# Antibody Fv substitutions against Cmr5

The target was CRISPR type III-B/RAMP module-associated protein Cmr5 from Ignavibacteria.

Target sequence: MNKKVNQQIPKALEAIKTSKMANDDNIVDKEFKGYIASMGASIIQSGLIATLAFYSNEQSQAKKRLNLLRAIMLLIDSTSDKELLNYVLSNTNNGTNKIEIDKFEKNISTSLVALKLALRTFKQKEL

Starting Fv, numbered sequentially along each chain: VH: EVQLQESGAELVRPGTSVKMSCKAAGYTFTYYYIGWVKQRPGHGLEWIGDIYVGSGSTNYNEKFKGKATLTADTSSSTAYMQLSSLTSEDSALYYCARAFFAVPGVLAYWGQGTLVTVSA VL: DIVMTQSPASLSASVGETVTITCRASENIDYFLTWYQQKQGKSPQLLVYNAGWLAEGVPSRFSGSGSGTQFSLKINSLQPEDFGSYYCQHYKSDPYTFGTGTKLEIK

Predicted starting complex, target first:
């Protein structure tokens, strides 16, 4: 078990509630497991910035995917009011600072694993 | 830098409607909720509702359903609130505010307010 | 609707003192509570959300606490710029109602 992932699990539980990935009854849509897996794969295949841009602009499913981006933002920097793509761009010289991009890729990937594990503690919305 | 510029003061008669604007700058308009808040002396702050600009989806305080209508124009980065069937109870200062991205109910940046005076 | 009640309604204190303002919810709101400061003639400003999480740029002399139905905002070493009104607001469920407000006057 990754120590960084384990340290993030308590924050991930709070982020799932605060971002409204869980509804008022602490029930989550079952599609979030798939969204997490797809985002993780896309970061590897297409890179961080392209993945965040895709997830930020998906109109028909934007509400559910945005709640995932909201939860990630809370894990990355809960003091900031910024949208996740803009936050990454602001902190990476518009994506040209490779060292900072690599740090964000690692941190966001850790957040995704922590969210995946934390989701297991919530009831899933069926069918 | 985030800026919300609200439209100027309105002096209107009872029974009419008024439409106020909230022009946004310095951020991606479509990614955020815009909330609207009423303030009257002696009544504190009242949450009217909000709009998620990206979809146009609205949430209203039941007290303001039928009174307030929230819209947004993404091409001009402007949110709007229309108040209908005005009465003296609608005389107030009205704020627009942009929420935290991560927490839609938390209002991070506020406009300066639009003063509406309904005069019989 | 969840009713939010603040106490005291008004409060006077001297610079350098520590003050505490409370907010009570009529039903459980977990930690979904925000504190705003409104200076005379100005728009509200966000101080705290999730009951105790300071927003970026807020001085560390501000601290929030509580959960469930009982919440407080504490201001250590009161400064002249802390004068104004303070409002809590919950965001547990629609509508997101505000507290009744606390006016802080500095002697």
């Amino acid at each position: 078990m990754n120590k960084k992932v384990n340290q993030q699990i308590p924050k991930a539980l709070e982020a799932i509630k605060t971002s409204k990935m869980a509804n008022d009854d602490n029930i989550v849509d079952k599609e979030f497991k798939g969204y997490i897996a797809s985002m993780g794969a896309s970061i590897i295949q297409s890179g961080l910035i392209a993945t965040l841009a895709f997830y930020s602009n998906e109109q028909s499913q934007a509400k559910k995917r945005l709640n995932l981006l909201r939860a990630i933002m809370l894990l990355i920097d809960s003091t900031s009011d910024k949208e996740l793509l803009n936050y990454v761009l602001s902190n990476t010289n518009n994506g040209t600072n490779k060292i900072e991009i690599d740090k964000f890729e690692k941190n966001i990937s850790t957040s995704l694993v922590a969210l995946k594990l934390a989701l297991r503690t919530f009831k899933q919305k069926e069918l | 830098e985030v800026q919300l510029q609200e439209s100027g003061a309105e002096l209107v008669r009872p029974g009419t409607s008024v439409k106020m604007s909230c022009k946004a700058a310095g951020y991606t308009f479509t990614y955020y909720y815009i909330g609207w808040v009423k303030q009257r002396p002696g009544h504190g702050l009242e949450w009217i509702g909000d709009i998620y600009v990206g979809s146009g989806s609205t949430n209203y305080n039941e007290k303001f359903k039928g009174k307030a209508t929230l819209t947004a124009d993404t091409s001009s980065s402007t949110a709007y609130m229309q108040l209908s069937s005005l009465t003296s109870e609608d005389s107030a200062l009205y704020y627009c505010a942009r929420a935290f991205f991560a927490v839609p109910g938390v209002l991070a940046y506020w406009g300066q307010g639009t003063l509406v005076t309904v005069s019989a | 609707d969840i009713v939010m009640t603040q106490s005291p309604a008004s409060l006077s204190a001297s610079v350098g003192e520590t003050v505490t303002i409370t907010c009570r919810a009529s039903e459980n709101i977990d930690y979904f509570l925000t504190w705003y400061q409104q200076k005379q003639g100005k728009s509200p400003q966000l101080l705290v959300y999730n009951a105790g999480w300071l927003a970026e740029g807020v001085p560390s002399r501000f601290s929030g606490s509580g959960s469930g139905t009982q919440f407080s905002l504490k201001i250590n070493s009161l400064q002249p710029e802390d004068f104004g009104s303070y409002y809590c607001q919950h965001y547990k469920s629609d509508p997101y109602t505000f507290g009744t407000g606390t006016k802080l006057e500095i002697k």

All structures and binding outcomes here were computed by a predictive model, not measured.

## 1. Light E56S

With light E56S, in CDR-L2, the modelled complex seemed about as tightly bound as the starting design. Both side chains lay against target T79, and the hydrogen bond between the two backbones persisted. That bond needs no particular side chain, which may explain the tolerance. The starting design remained the running best.

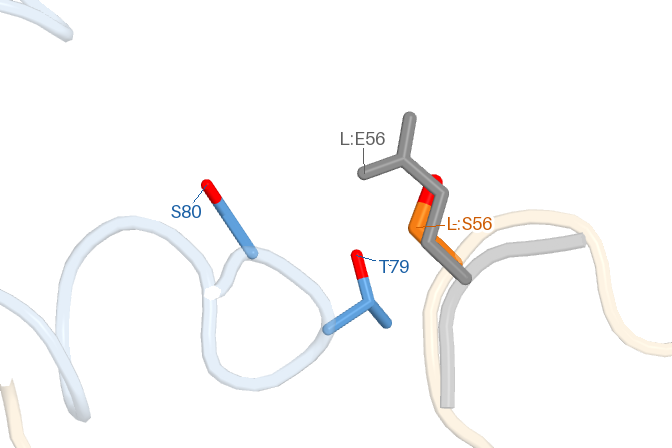
Light E56S beside target T79 and S80, with the old side chain gray, the new one orange and target residues blue. Each close-up shows one of several predicted models, with close polar atoms joined by dashes; the text counts only contacts that most of the models share.

## 2. Light Y31F

Once light Y31F was engineered into CDR-L1, the target was predicted to find the Fv a tighter partner. Y31 had only grazed target E14, K17 and T18, whereas F31 packed against helical E14 and K17. Light W53 also reached target K11. Losing the hydroxyl plausibly let the ring settle on the hydrocarbon stems of these charged residues. This mutant became the running best.

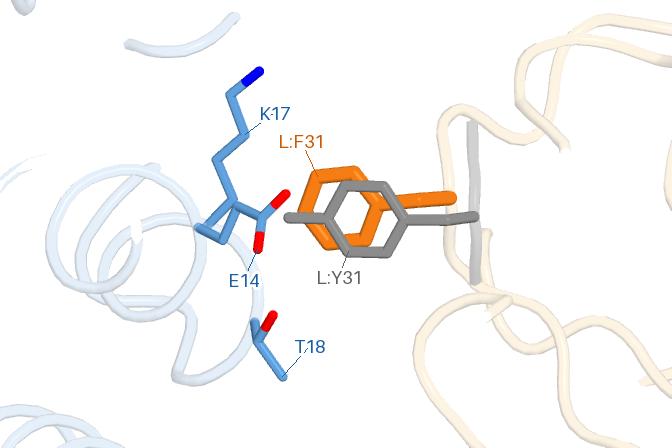
Light Y31F with target E14, K17 and T18.

## 3. Heavy Y32T

Following heavy Y32T, in CDR-H1, the complex showed impaired predicted binding. Y32 had rested on target loop residues K82 and E83 and hydrogen-bonded to the E83 backbone. T32 made no lasting contact, probably being too short to replace the ring's packing. Heavy P104 gained contact with target R70, but the substitution was dropped.

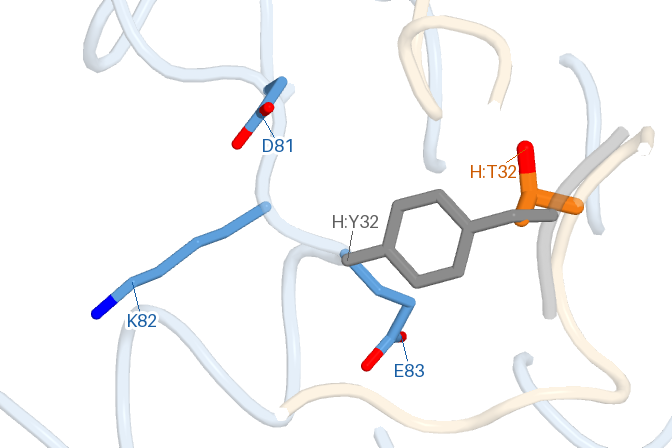
Heavy Y32T with target D81, K82 and E83.

## 4. Light F31D + light W53V

The prediction was that light F31D + light W53V, in CDR-L1 and CDR-L2, greatly weakened binding. F31 had covered target E14 and K17, and W53 had covered K11, E14 and S78. The mutant could not be placed reliably on the target, so its contacts were unknown. Removing both rings and adding an acid near target E14 could each have hurt, but their effects could not be separated. Neither substitution was kept.

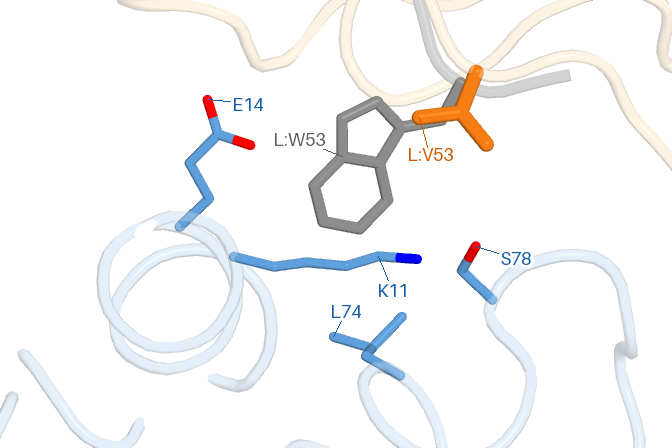
Light W53V, laid onto the earlier design's pose, with target K11, E14, L74 and S78.

## 5. Heavy F101W

With heavy F101W, in CDR-H3, the modelled complex seemed more tightly bound. F101 had sat among helical L66, L69, R70 and M73 and loop residues K82 and E83 of the target. W101 traded L66 for L84 and kept the rest, along with its backbone hydrogen bonds to R70 and the D81 backbone. The larger indole probably filled this partly hydrophobic pocket better.

Elsewhere, light D30 formed a salt bridge with target K17, light Y49 packed against target S78, and heavy Y32 stopped packing against target E83. This mutant became the running best.

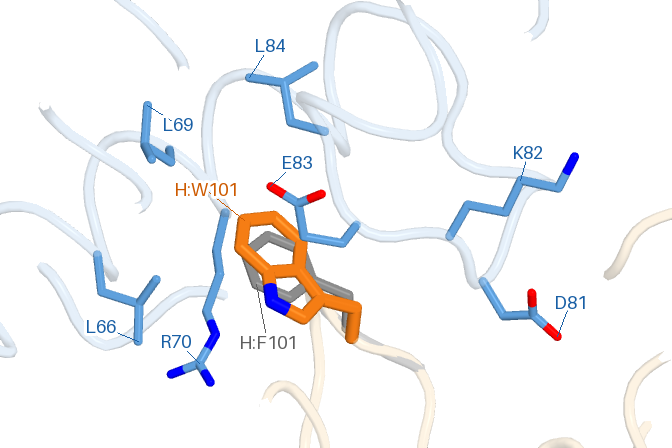
Heavy F101W with target L66, L69, R70, D81, K82, E83 and L84.

## 6. Light W53N

With light W53N built into CDR-L2, the target was predicted to find the Fv a much looser partner. W53 had spanned target K11, E14, L74 and S78, while N53 merely brushed E14 and S78. A small amide apparently could not replace the broad ring.

Despite new light-chain contacts with target T18 and K20, the salt bridge to K17 disappeared, light Y49 left L74, and light E56 came close to the similarly charged target D81. W53 was retained.

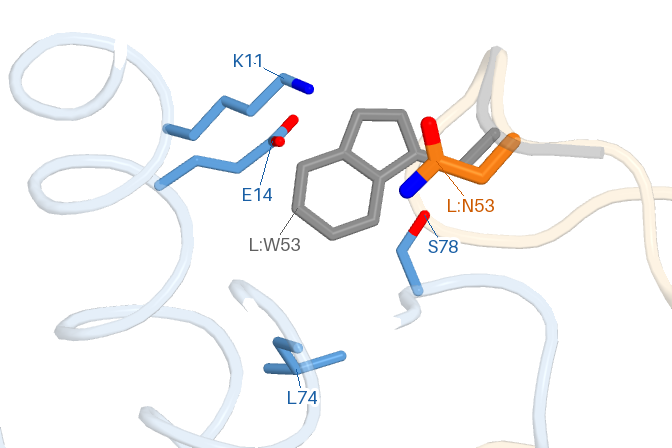
Light W53N with target K11, E14, L74 and S78.

## 7. Heavy W101Y

Following heavy W101Y, the complex showed severely impaired predicted binding. Y101 touched target R70, M73 and D81 through E83, but lost L69, L84 and the backbone hydrogen bonds. The salt bridge from light D30 also went. Phenylalanine had held those hydrogen bonds with a similar ring, so size alone seemed a poor explanation. More likely, the hydroxyl was unwelcome among the target's leucines. W101 stayed in the running best.

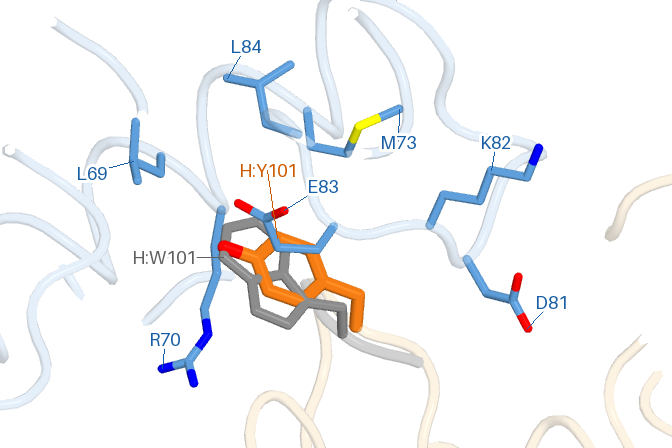
Heavy W101Y with target L69, R70, M73, D81, K82, E83 and L84.

## 8. Heavy S55G

Heavy S55G, in CDR-H2, was expected to leave binding essentially unchanged. Neither serine nor glycine engaged the target consistently, so there was presumably little to lose. Nearby heavy Y52 gained a hydrogen bond to target E58 without evident benefit. The substitution was not carried forward.

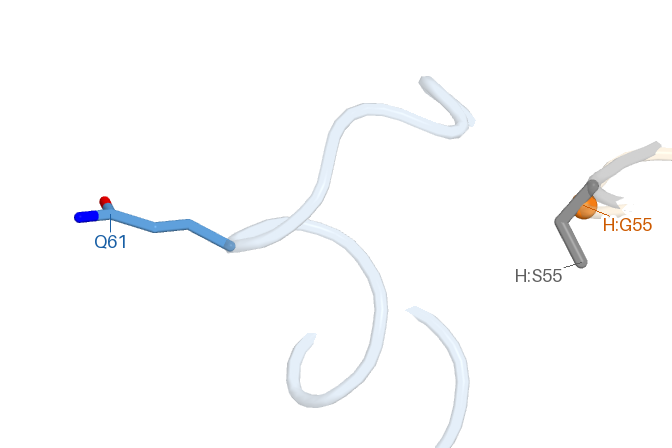
Heavy S55G with target Q61.

## 9. Light Y49I

With light Y49I, in the framework beside CDR-L2, the modelled complex seemed more loosely bound. Y49 had packed against target L74 and S78 and hydrogen-bonded to the S78 backbone. I49 touched only T79, and light-chain contacts with target K11 and K17 were also lost. Isoleucine has neither the reach nor the hydroxyl of tyrosine, which probably mattered where this helix meets the loop. Y49 was retained.

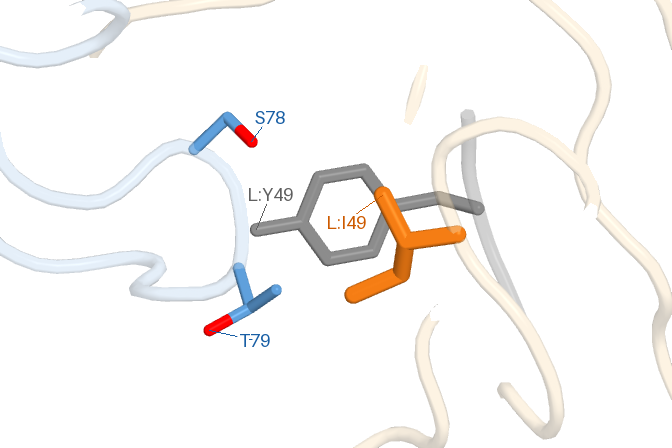
Light Y49I, with the old binder laid onto the new pose, beside target S78 and T79.

## 10. Heavy Y31D + light W53K

Given heavy Y31D + light W53K, in CDR-H1 and CDR-L2, the target was predicted to find the Fv a far looser partner. Heavy Y31 had rested on target E58 and E83, whereas D31 put a negative charge near E83. Light K53 formed a salt bridge with target E14 but gave up the tryptophan's packing, and light E56 lost its backbone bond to target T79.

Repulsion and lost packing may both have contributed, and the new salt bridge did not rescue the pair. The running best stood.

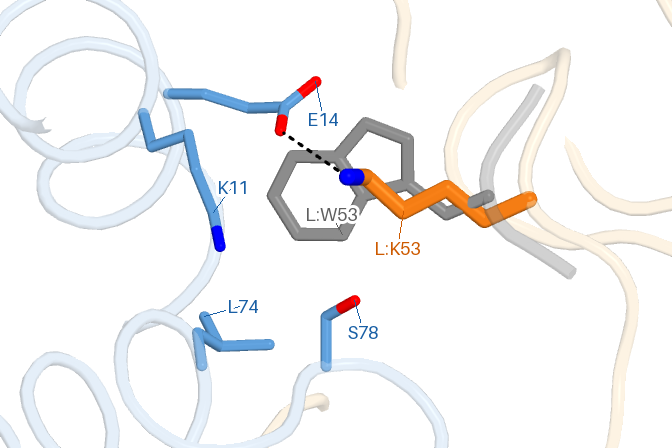
Light W53K with target K11, E14, L74 and S78.

## 11. Heavy Y32W + heavy P104Q

Following heavy Y32W + heavy P104Q, in CDR-H1 and CDR-H3, the complex showed roughly unchanged predicted binding. W32 exchanged the hydrogen bond to the target E83 backbone for packing against D81 and K82. P104 had only skimmed target R70, and Q104 made no stable contact. Heavy Y52 gained hydrogen bonds to target E58 and R70, while heavy Y31 left E83. These changes may have cancelled out, and the pair was not adopted.

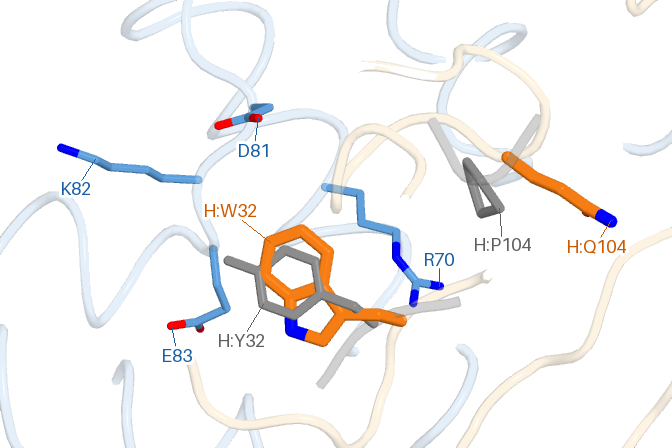
Heavy Y32W + heavy P104Q with target R70, D81, K82 and E83.

## 12. Heavy Y33H + heavy G105E

The prediction was that heavy Y33H + heavy G105E, in CDR-H1 and CDR-H3, strengthened binding. Y33 had grazed target K63 and R70, and H33 grazed only R70. G105 had made no steady contact, while E105 just reached target loop residue K20. Heavy P104 now packed against R70.

An acid near a lysine could be favorable, but no salt bridge appeared, and these light contacts did not clearly explain the gain. Neither substitution could be credited alone. Both entered the running best.

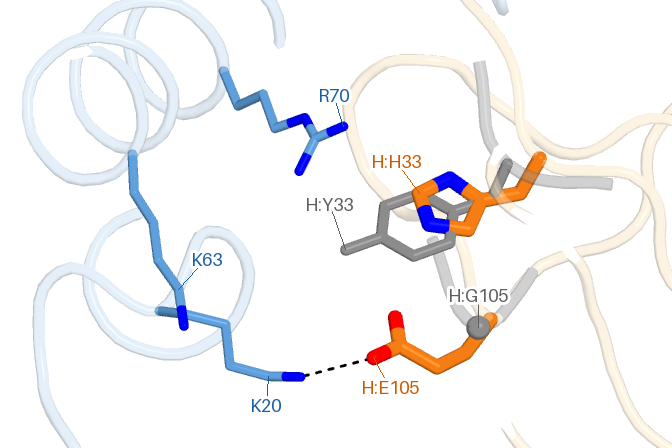
Heavy Y33H + heavy G105E with target K20, K63 and R70.

## 13. Heavy Y32N

With heavy Y32N, the modelled complex seemed about as tightly bound. N32 lost the hydrogen bond to the target E83 backbone and made no lasting contact, and heavy Y31 also left E83. Y32T had been costly when Y32 still packed against target K82 and E83. That packing had since gone, so the position may have mattered less, although threonine and asparagine were never compared in the same design. Y32 was retained.

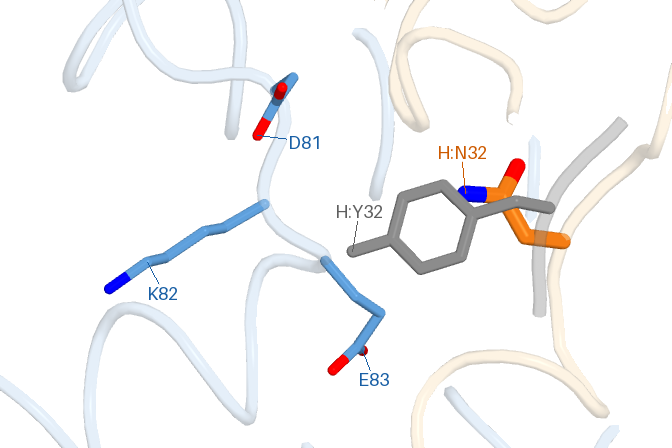
Heavy Y32N with target D81, K82 and E83.

## 14. Heavy R98G + light Y49D

With heavy R98G + light Y49D introduced into CDR-H3 and the light framework, the target was predicted to find the Fv a much looser partner. R98 had formed a salt bridge with target D81, and Y49 had engaged L74 and S78. No trustworthy pose emerged for the mutant. Removing a positive charge and adding a negative one near the target's acidic loop was plausibly unfavorable, as was losing the ring, but the blame could not be divided. Both substitutions were rejected.

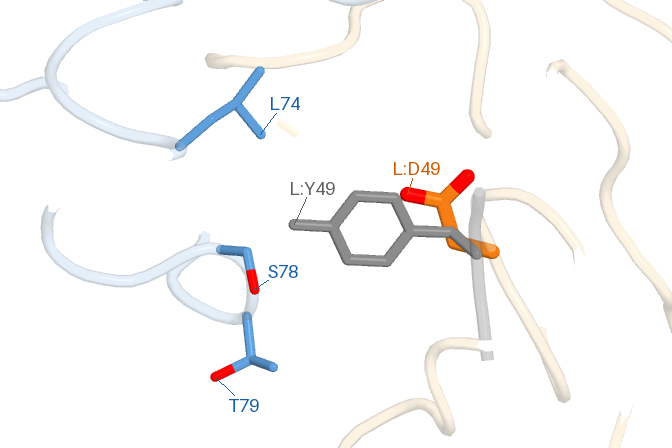
Light Y49D with target L74, S78 and T79.

## The final design and what Cmr5 wants

The best design was mutant 12, carrying light Y31F + heavy F101W + heavy Y33H + heavy G105E. Its predicted binding was far better than that of the starting design, and its interface was modelled with confidence.

Final sequence: VH: EVQLQESGAELVRPGTSVKMSCKAAGYTFTYYHIGWVKQRPGHGLEWIGDIYVGSGSTNYNEKFKGKATLTADTSSSTAYMQLSSLTSEDSALYYCARAFWAVPEVLAYWGQGTLVTVSA VL: DIVMTQSPASLSASVGETVTITCRASENIDFFLTWYQQKQGKSPQLLVYNAGWLAEGVPSRFSGSGSGTQFSLKINSLQPEDFGSYYCQHYKSDPYTFGTGTKLEIK

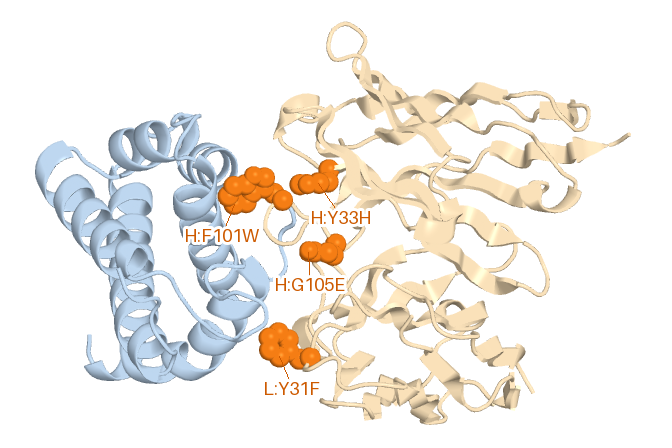
The whole final complex, with the target pale blue, the binder pale orange and side chains that differ from the start as orange spheres.

The predictions favored an interface anchored by aromatic side chains. Heavy 101 did best as tryptophan, in the pocket lined by target L66, L69, R70, M73 and L84, with its backbone bonded to R70 and D81. Light W53 supplied a broad ring across target K11, E14, L74 and S78. Light 49 favored tyrosine, which both packed and hydrogen-bonded at S78, while light 31 favored phenylalanine against target E14 and K17.

Around these anchors, heavy F100 covered target T79 through D81, and small hydrophobic heavy A102 and V103 met L74, though none was varied. Heavy R98 and light D30 supplied opposite charges to target D81 and K17, but neither was tested alone. Heavy H33 and E105 were favored as a pair. Heavy 55 and light 56 tolerated the smaller residues tried, as did heavy 32 in the final design.

The predictions argued against tyrosine at heavy 101 and against giving up the rings at light 49 and 53. More tentatively, since the evidence came from paired substitutions, they also argued against placing acids beside target E14, D81 or E83.